Mutations in a minibinder against an arthropod COX assembly protein

The target, a COX assembly mitochondrial protein from Pancrustacea: MSGPYKNRGGPHGLGDPDDKSLRKVESNVLVPKKMREIARIEKCTKEVEEFTKCCKESSYAMVVTCRPQNTDLWDCMGKWFKDEEFRERCTQEYLVERTEYRRTGLTKKQRSMQQEAPIA

The starting minibinder, 66 residues long: SRALYQRIADFLLEAAHSDMSEAEAIRRLRRLVREMLAEAPESEKEQIRAAGRAALDFIREEFRRQ

Computed backbone of the complex, before any changes:
Amino acid sequence: MSGPYKNRGGPHGLGDPDDKSLRKVESNVLVPKKMREIARIEKCTKEVEEFTKCCKESSYAMVVTCRPQNTDLWDCMGKWFKDEEFRERCTQEYLVERTEYRRTGLTKKQRSMQQEAPIA
Amino acid sequence: SRALYQRIADFLLEAAHSDMSEAEAIRRLRRLVREMLAEAPESEKEQIRAAGRAALDFIREEFRRQ
Repeated sequence: MSGPYKNRGGPHGLGDPDDKSLRKVESNVLVPKKMREIARIEKCTKEVEEFTKCCKESSYAMVVTCRPQNTDLWDCMGKWFKDEEFRERCTQEYLVERTEYRRTGLTKKQRSMQQEAPIA
Repeated sequence: SRALYQRIADFLLEAAHSDMSEAEAIRRLRRLVREMLAEAPESEKEQIRAAGRAALDFIREEFRRQ
């Protein structure tokens, strides 16, 4: 751990790992970014698949031909973006990742690469 | 050609769930279409222009609906 002032900015100068509050940029930018990522994978999977399938079948005509699928996808993503329970879940997942980052000094990706190192 | 066409689809997906203003979405779409035209064979360029116009119309309608 760093010197005698580590508690002011946490063990790696990245912030207090035990702080659960959000900064304005986190609420307005980073949590919404996480919501987009999760909604594409978990909430709007059918709509993404249908739009993608239609695009493959329609080539450059897809923007006209696949407009219903595009609208359905746009509506699904917008619905989840406005959902407060979903936002709260994404906020908690963001905070967990931020806590680990502040505690270890490593991102989730970096921790995965460190865990892949040989144990033997 | 499919890889190029997929770029418009990916952009529309990104624009749908970002804090991007309508003006920014239009600026980014125009830049994307310009880049695609620079990369594409001549035989595909008119189709790319048409897709870009349709994507512009879609963006304007969706922001109006919101």

The binder laid helices 1 and 3 against a mostly helical site. The target offered nonpolar and aromatic side chains around Y60, M62 and V63, and more at F51, L73, W74 and M77, alongside charged R36, R40, R67 and D75. All structures and binding effects were computed, not measured.

Trial 1. F58Y added a hydroxyl to a helix 3 ring that lay against target R67, N70, T71 and W74. Predicted association was disfavored relative to the starting design, which remained the running best. The variant had no reliable placement on the target, so its contacts offered no explanation.

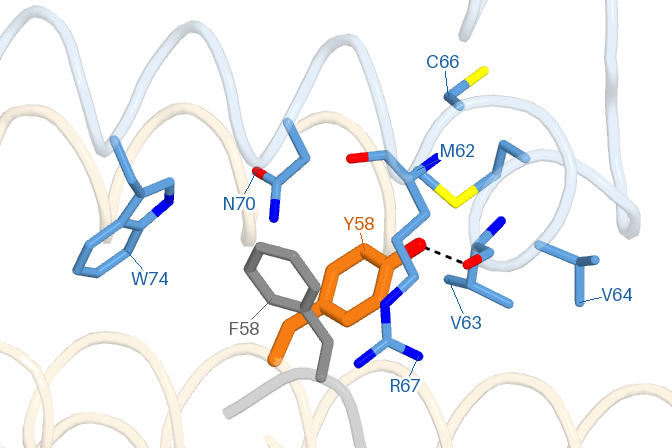
F58Y near target R67, N70 and W74, with the old side chain in gray, the new one in orange and target residues in blue. In every panel, a dashed line is a polar contact in that particular model; the text follows the consensus of the predictions, so the two can differ.

Trial 2. L12P replaced a helix 1 leucine that only grazed target V63, N70 and W74. With this mutation, affinity was expected to decrease. No dependable bound arrangement emerged. Proline lacks the backbone hydrogen that helical bonding needs, so it probably distorted the helix.

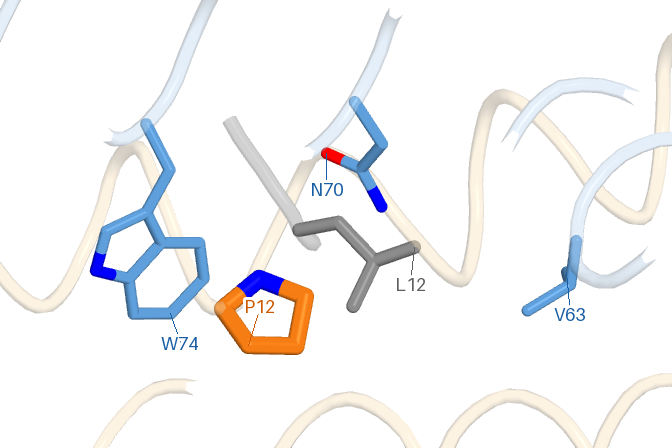
L12P overlaid on the earlier pose, beside target V63, N70 and W74.

Trial 3. I48M+E62L changed two helix 3 residues: I48 rested on target Y60, and E62 touched target W74 near the like charge of target D75. The pair left the modelled hold looser than that of the running best. The complex was uncertain, and the two mutations' effects could not be separated.

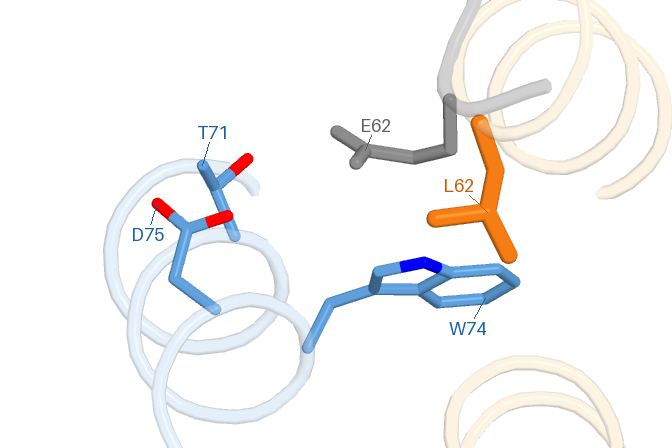
E62L overlaid on the earlier pose, with target T71, W74 and D75.

Trial 4. Q47F put an aromatic ring in place of a helix 3 glutamine that leaned on target Y60. The variant showed reduced predicted binding and could not be positioned with confidence. A rigid ring may have fitted beside the tyrosine less easily than flexible, polar glutamine.

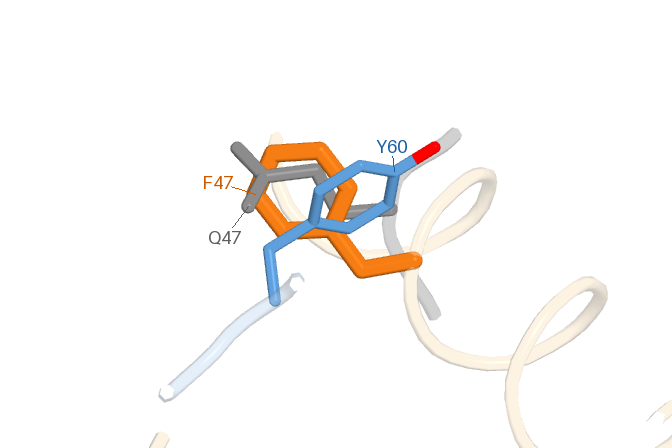
Q47F next to target Y60.

Trial 5. Y5T shortened a helix 1 residue that contacted target S59, Y60 and M62 and hydrogen-bonded to the backbone of the first two. Predicted association was favored, and the variant became the running best. T5 retained contact with target S59. Binder L12 gained a backbone hydrogen bond with target W74, which binder A15 now touched too, while binder I8 lost target M62. The smaller side chain may have let helix 1 settle better farther along its length.

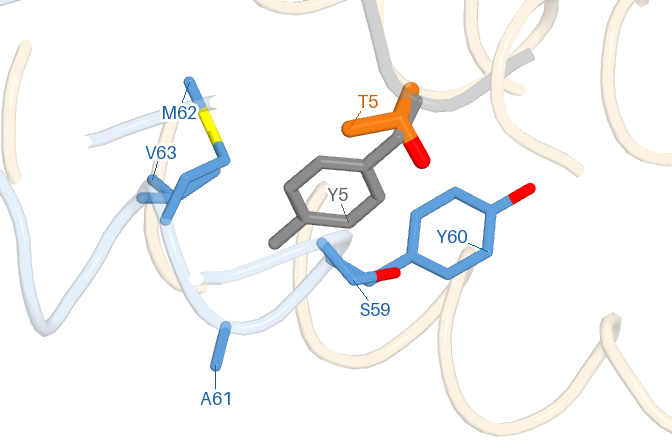
Y5T with target S59, Y60 and M62.

Trial 6. A16E introduced a longer, charged side chain where a helix 1 alanine met target W74. Affinity was expected to fall sharply, and no trustworthy complex was obtained. Glutamate probably needed more room than was available, and burying its charge would have added a cost.

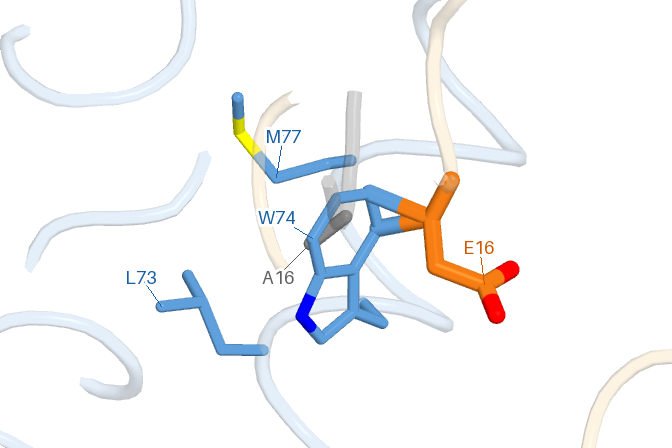
A16E facing target L73, W74 and M77.

Trial 7. S1I altered the binder's first residue, a loop serine that shared a backbone hydrogen bond with target Y60. It left the computed hold much looser. The binder's placement was unresolved, and the old contact did not account for so large an effect.

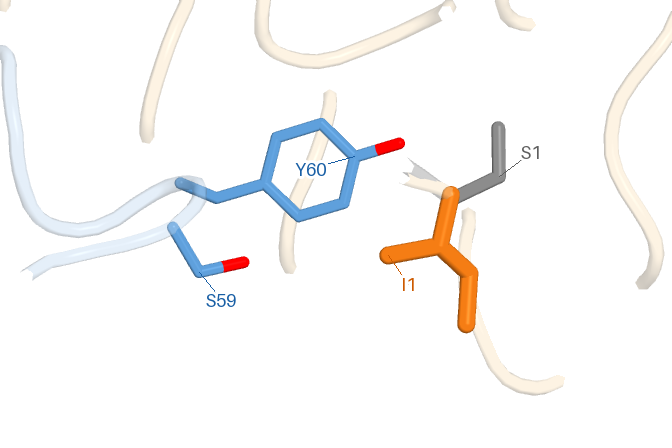
S1I superimposed on the earlier pose, near target S59 and Y60.

Trial 8. E62F exchanged the helix 3 glutamate beside target W74 and D75 for an uncharged ring. The variant showed greatly reduced predicted binding, with no convincing bound geometry. Removing a like charge might have been expected to help, but the glutamate's polar end possibly suited this spot despite the repulsion.

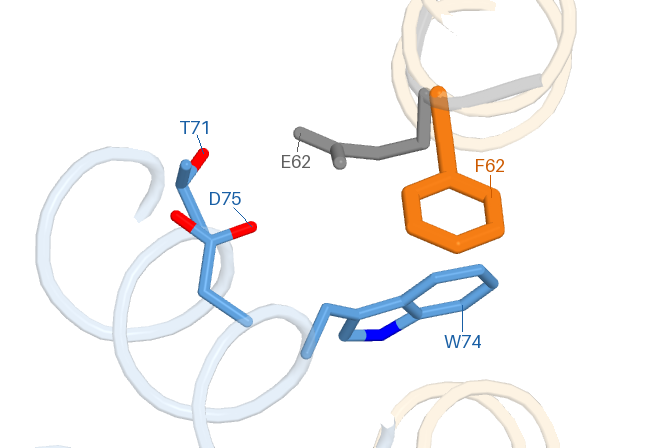
E62F laid over the earlier pose, with target T71, W74 and D75.

Trial 9. E62L, this time alone, placed leucine at the same position against target W74 and near target D75. Predicted association was strongly disfavored relative to the running best, again without a reliable complex. Since aromatic and aliphatic replacements fared alike, lost polarity or charge seemed a likelier cause than shape.

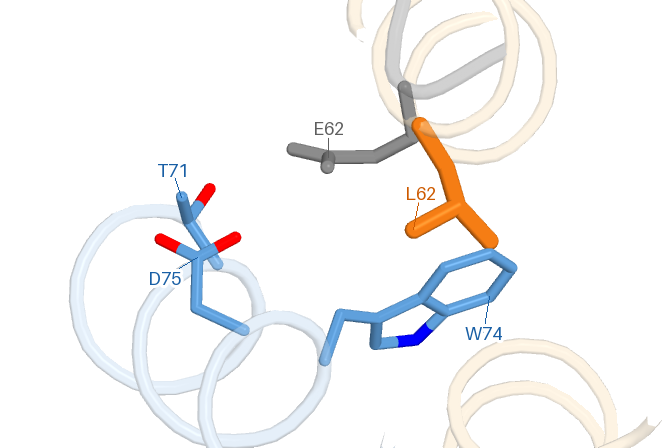
E62L superimposed on the earlier pose, beside target T71, W74 and D75.

Trial 10. A16M gave the alanine facing target W74 a long, nonpolar side chain. Affinity was expected to drop steeply, and the binding geometry was uncertain. Methionine carries no charge, which pointed to size as the problem it shared with glutamate.

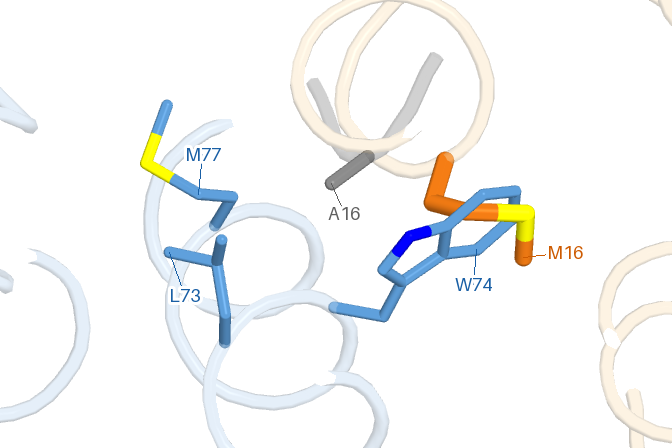
A16M overlaid on the earlier pose, with target L73, W74 and M77.

Trial 11. H17Y enlarged a helix 1 histidine that touched target R36, M77 and F81 and hydrogen-bonded to target R40. It left the modelled hold tighter and was carried forward. Y17 lay against target R40, V48 and M77, with a backbone hydrogen bond to target R36. Binder I8 and A9 reached target M62, and binder L13 reached target F51, although binder L12 lost its bond to target W74. The larger ring probably covered this partly nonpolar surface better.

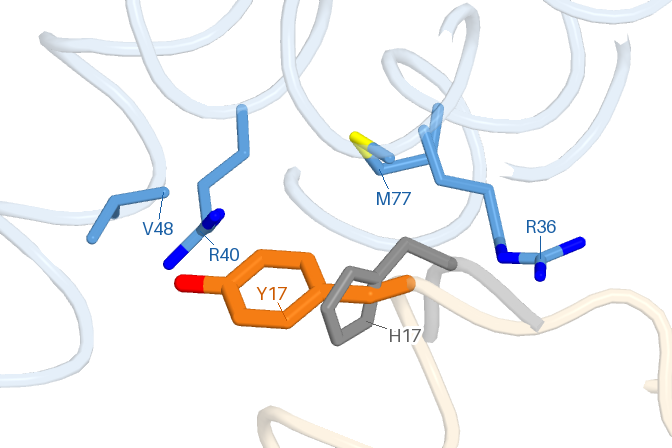
H17Y with target R36, R40, V48 and M77, the old binder overlaid on the new pose.

Trial 12. Y17F removed the hydroxyl from that tyrosine, which sat among target R40, V48 and M77. The variant showed improved predicted binding and became the running best. F17 kept those neighbors and added target C44 and L73, while binder L13 gained target V48 and L73. The bond to target R36 disappeared, as did the contacts of binder I8 and A9 with target M62 and of binder D19 with target F81. A wholly nonpolar ring likely nestled more easily into this hydrophobic pocket.

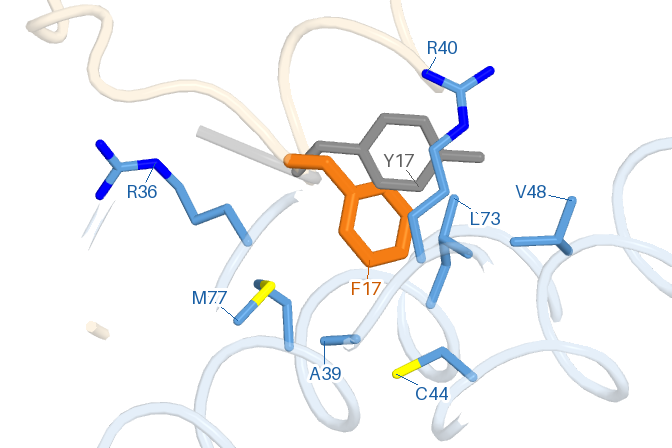
Y17F among target R40, C44, V48, L73 and M77.

Trial 13. A15M+I48L changed a helix 1 alanine touching target W74 and a helix 3 isoleucine touching target Y60. Predicted association was favored over the running best, and both mutations were kept. Each new residue retained its partner. Binder I8 gained target Y60 and M62, and binder A9 regained the latter. Binder S1 and L4 lost interactions with target Y60, and binder F58 lost target T71. Methionine may have covered more of the tryptophan, or leucine may have fitted the tyrosine better, but neither was tested alone.

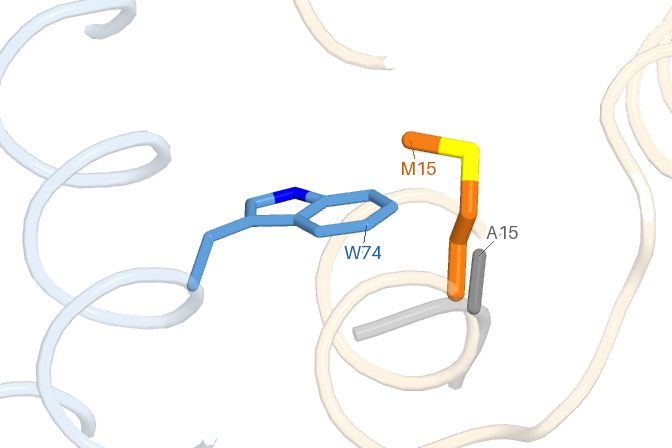
A15M beside target W74.

Trial 14. F17L+E44N replaced the ring lodged among target R40, C44, V48, L73 and M77, along with a helix 3 glutamate that touched and hydrogen-bonded to target Y60. Affinity was expected to decrease greatly, and no dependable complex emerged. An underfilled pocket, a lost hydrogen bond or both could have been responsible.

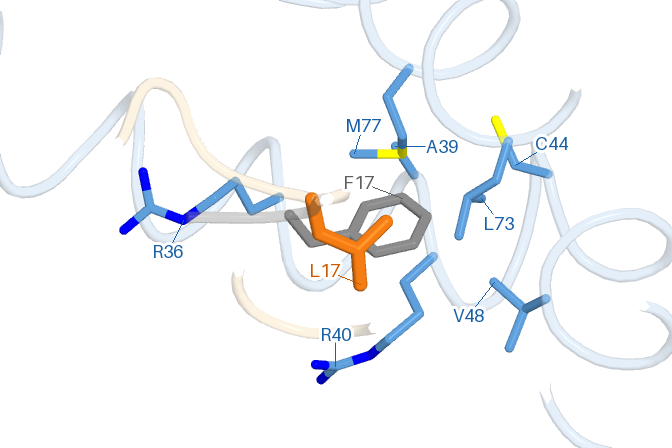
F17L among target R40, C44, V48, L73 and M77.

Trial 15. A16E+F17Y altered the alanine now against target L73 and W74 and the adjacent ring in the pocket around target V48. The pair left the predicted hold far looser, with the binder's position in doubt. Both incoming residues had ranked below the ones they replaced in earlier single comparisons, so both may have contributed.

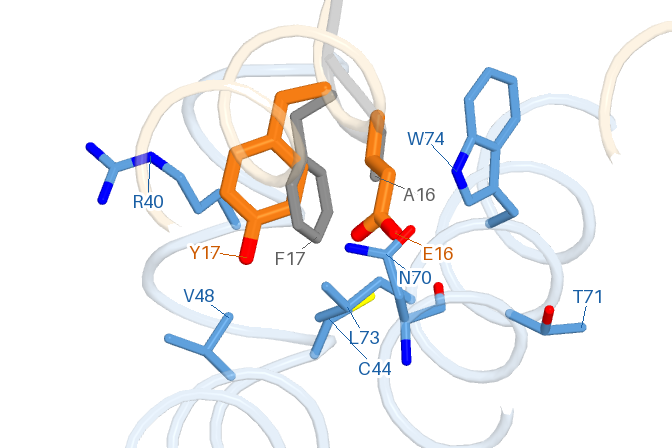
A16E+F17Y overlaid on the earlier pose, with target R40, V48, L73 and W74.

Trial 16. F58Y was repeated in the current background, where the ring contacted target R67 and N70. The variant showed essentially unchanged predicted binding and was not kept. Y58 preserved both contacts and hydrogen-bonded to target N70 and T71, including the latter's backbone, while binder A9 lost target M62. The new bonds may only have repaid the cost of taking the hydroxyl out of water. The contrast with trial 1 suggested that the effect depended on the rest of the binder.

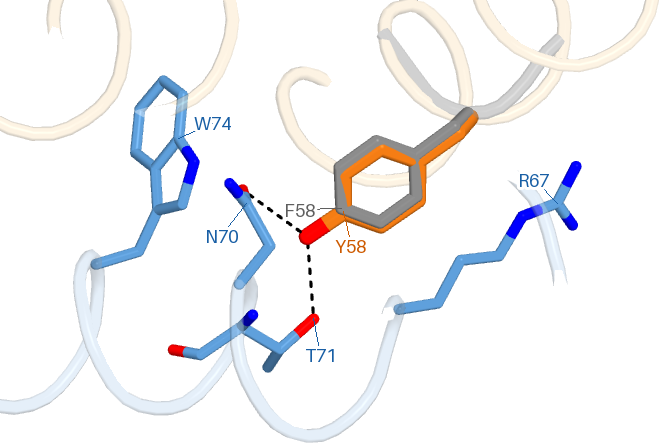
F58Y with target R67, N70, T71 and W74.

Trial 17. L4G removed a helix 1 side chain that only brushed target Y60. Predicted association was on par with the running best, which was retained. G4 stayed at the fringe. Binder M36 gained target Y60 as binder T5 lost it, and binder I8 and A9 lost target M62. The leucine apparently contributed little.

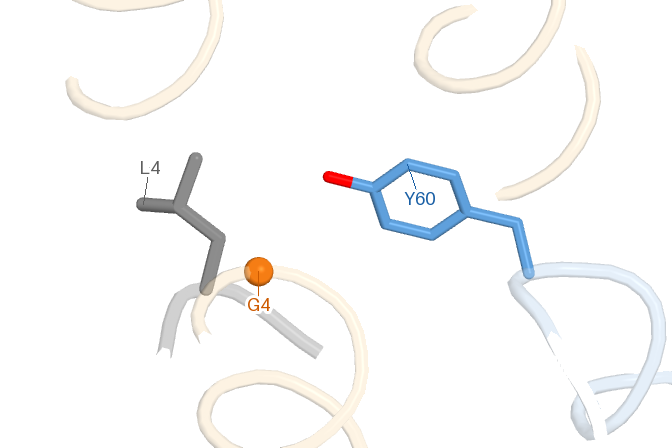
L4G near target Y60.

Trial 18. A16Y put a large ring in place of the alanine against target L73 and W74. Affinity was expected to fall sharply. Y16 kept both partners and also touched and hydrogen-bonded to target N70, but binder I8 lost target Y60 and M62, and binder A9 lost the latter too. The added bulk probably levered the earlier part of helix 1 away, outweighing the local gains.

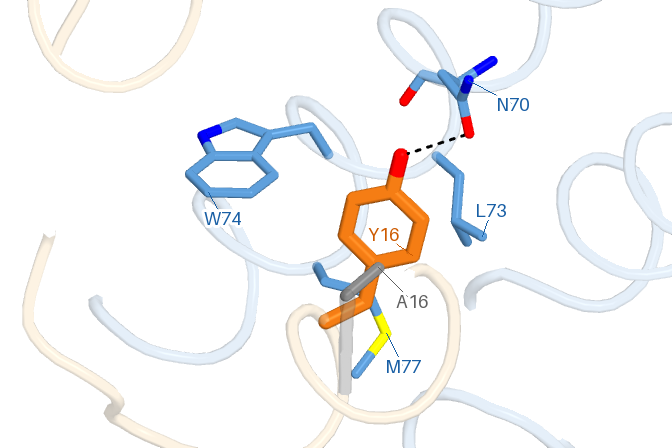
A16Y among target N70, L73, W74 and M77.

The overall best came from trial 13. It carried Y5T+A15M+H17F+I48L relative to the start and was predicted to bind far better.

Its sequence: SRALTQRIADFLLEMAFSDMSEAEAIRRLRRLVREMLAEAPESEKEQLRAAGRAALDFIREEFRRQ

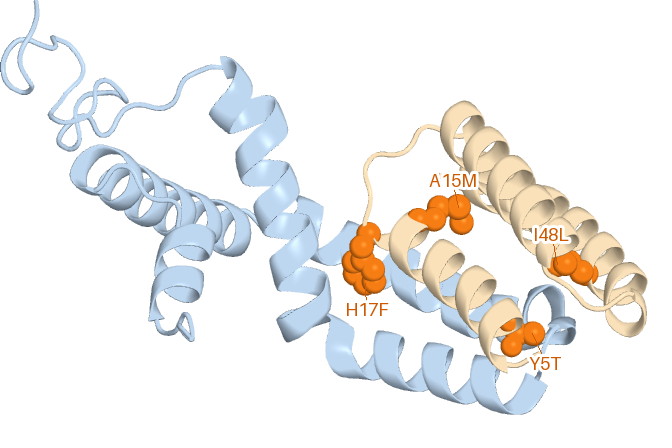
The final complex, with the target in pale blue, the binder in pale orange and side chains that differ from the start as orange spheres.

On helix 1, the predictions favored a closely fitted, largely nonpolar face. Binder position 17 did best with phenylalanine in the pocket formed by target R40, C44, V48, L73 and M77, with binder L12 and L13 covering target F51 nearby. Small side chains were favored at two binder positions, alanine at 16 and threonine rather than tyrosine at 5. Binder M15 on target W74 and binder L48 on target Y60 were supported only as a pair.

On helix 3, the favored design set binder E44 and Q47 against target Y60, phenylalanine at 58 against target R67 and N70 (tyrosine did about as well in the final background), and binder R65 in a salt bridge with target D75. It kept glutamate at binder position 62, where it hydrogen-bonded to target T71. In the binder, the predictions argued against bulk at 16, nonpolar replacements at 62, proline at 12, phenylalanine at 47 and isoleucine at 1. Overall, they favored side chains that fitted the available space over those that merely added hydrogen bonds.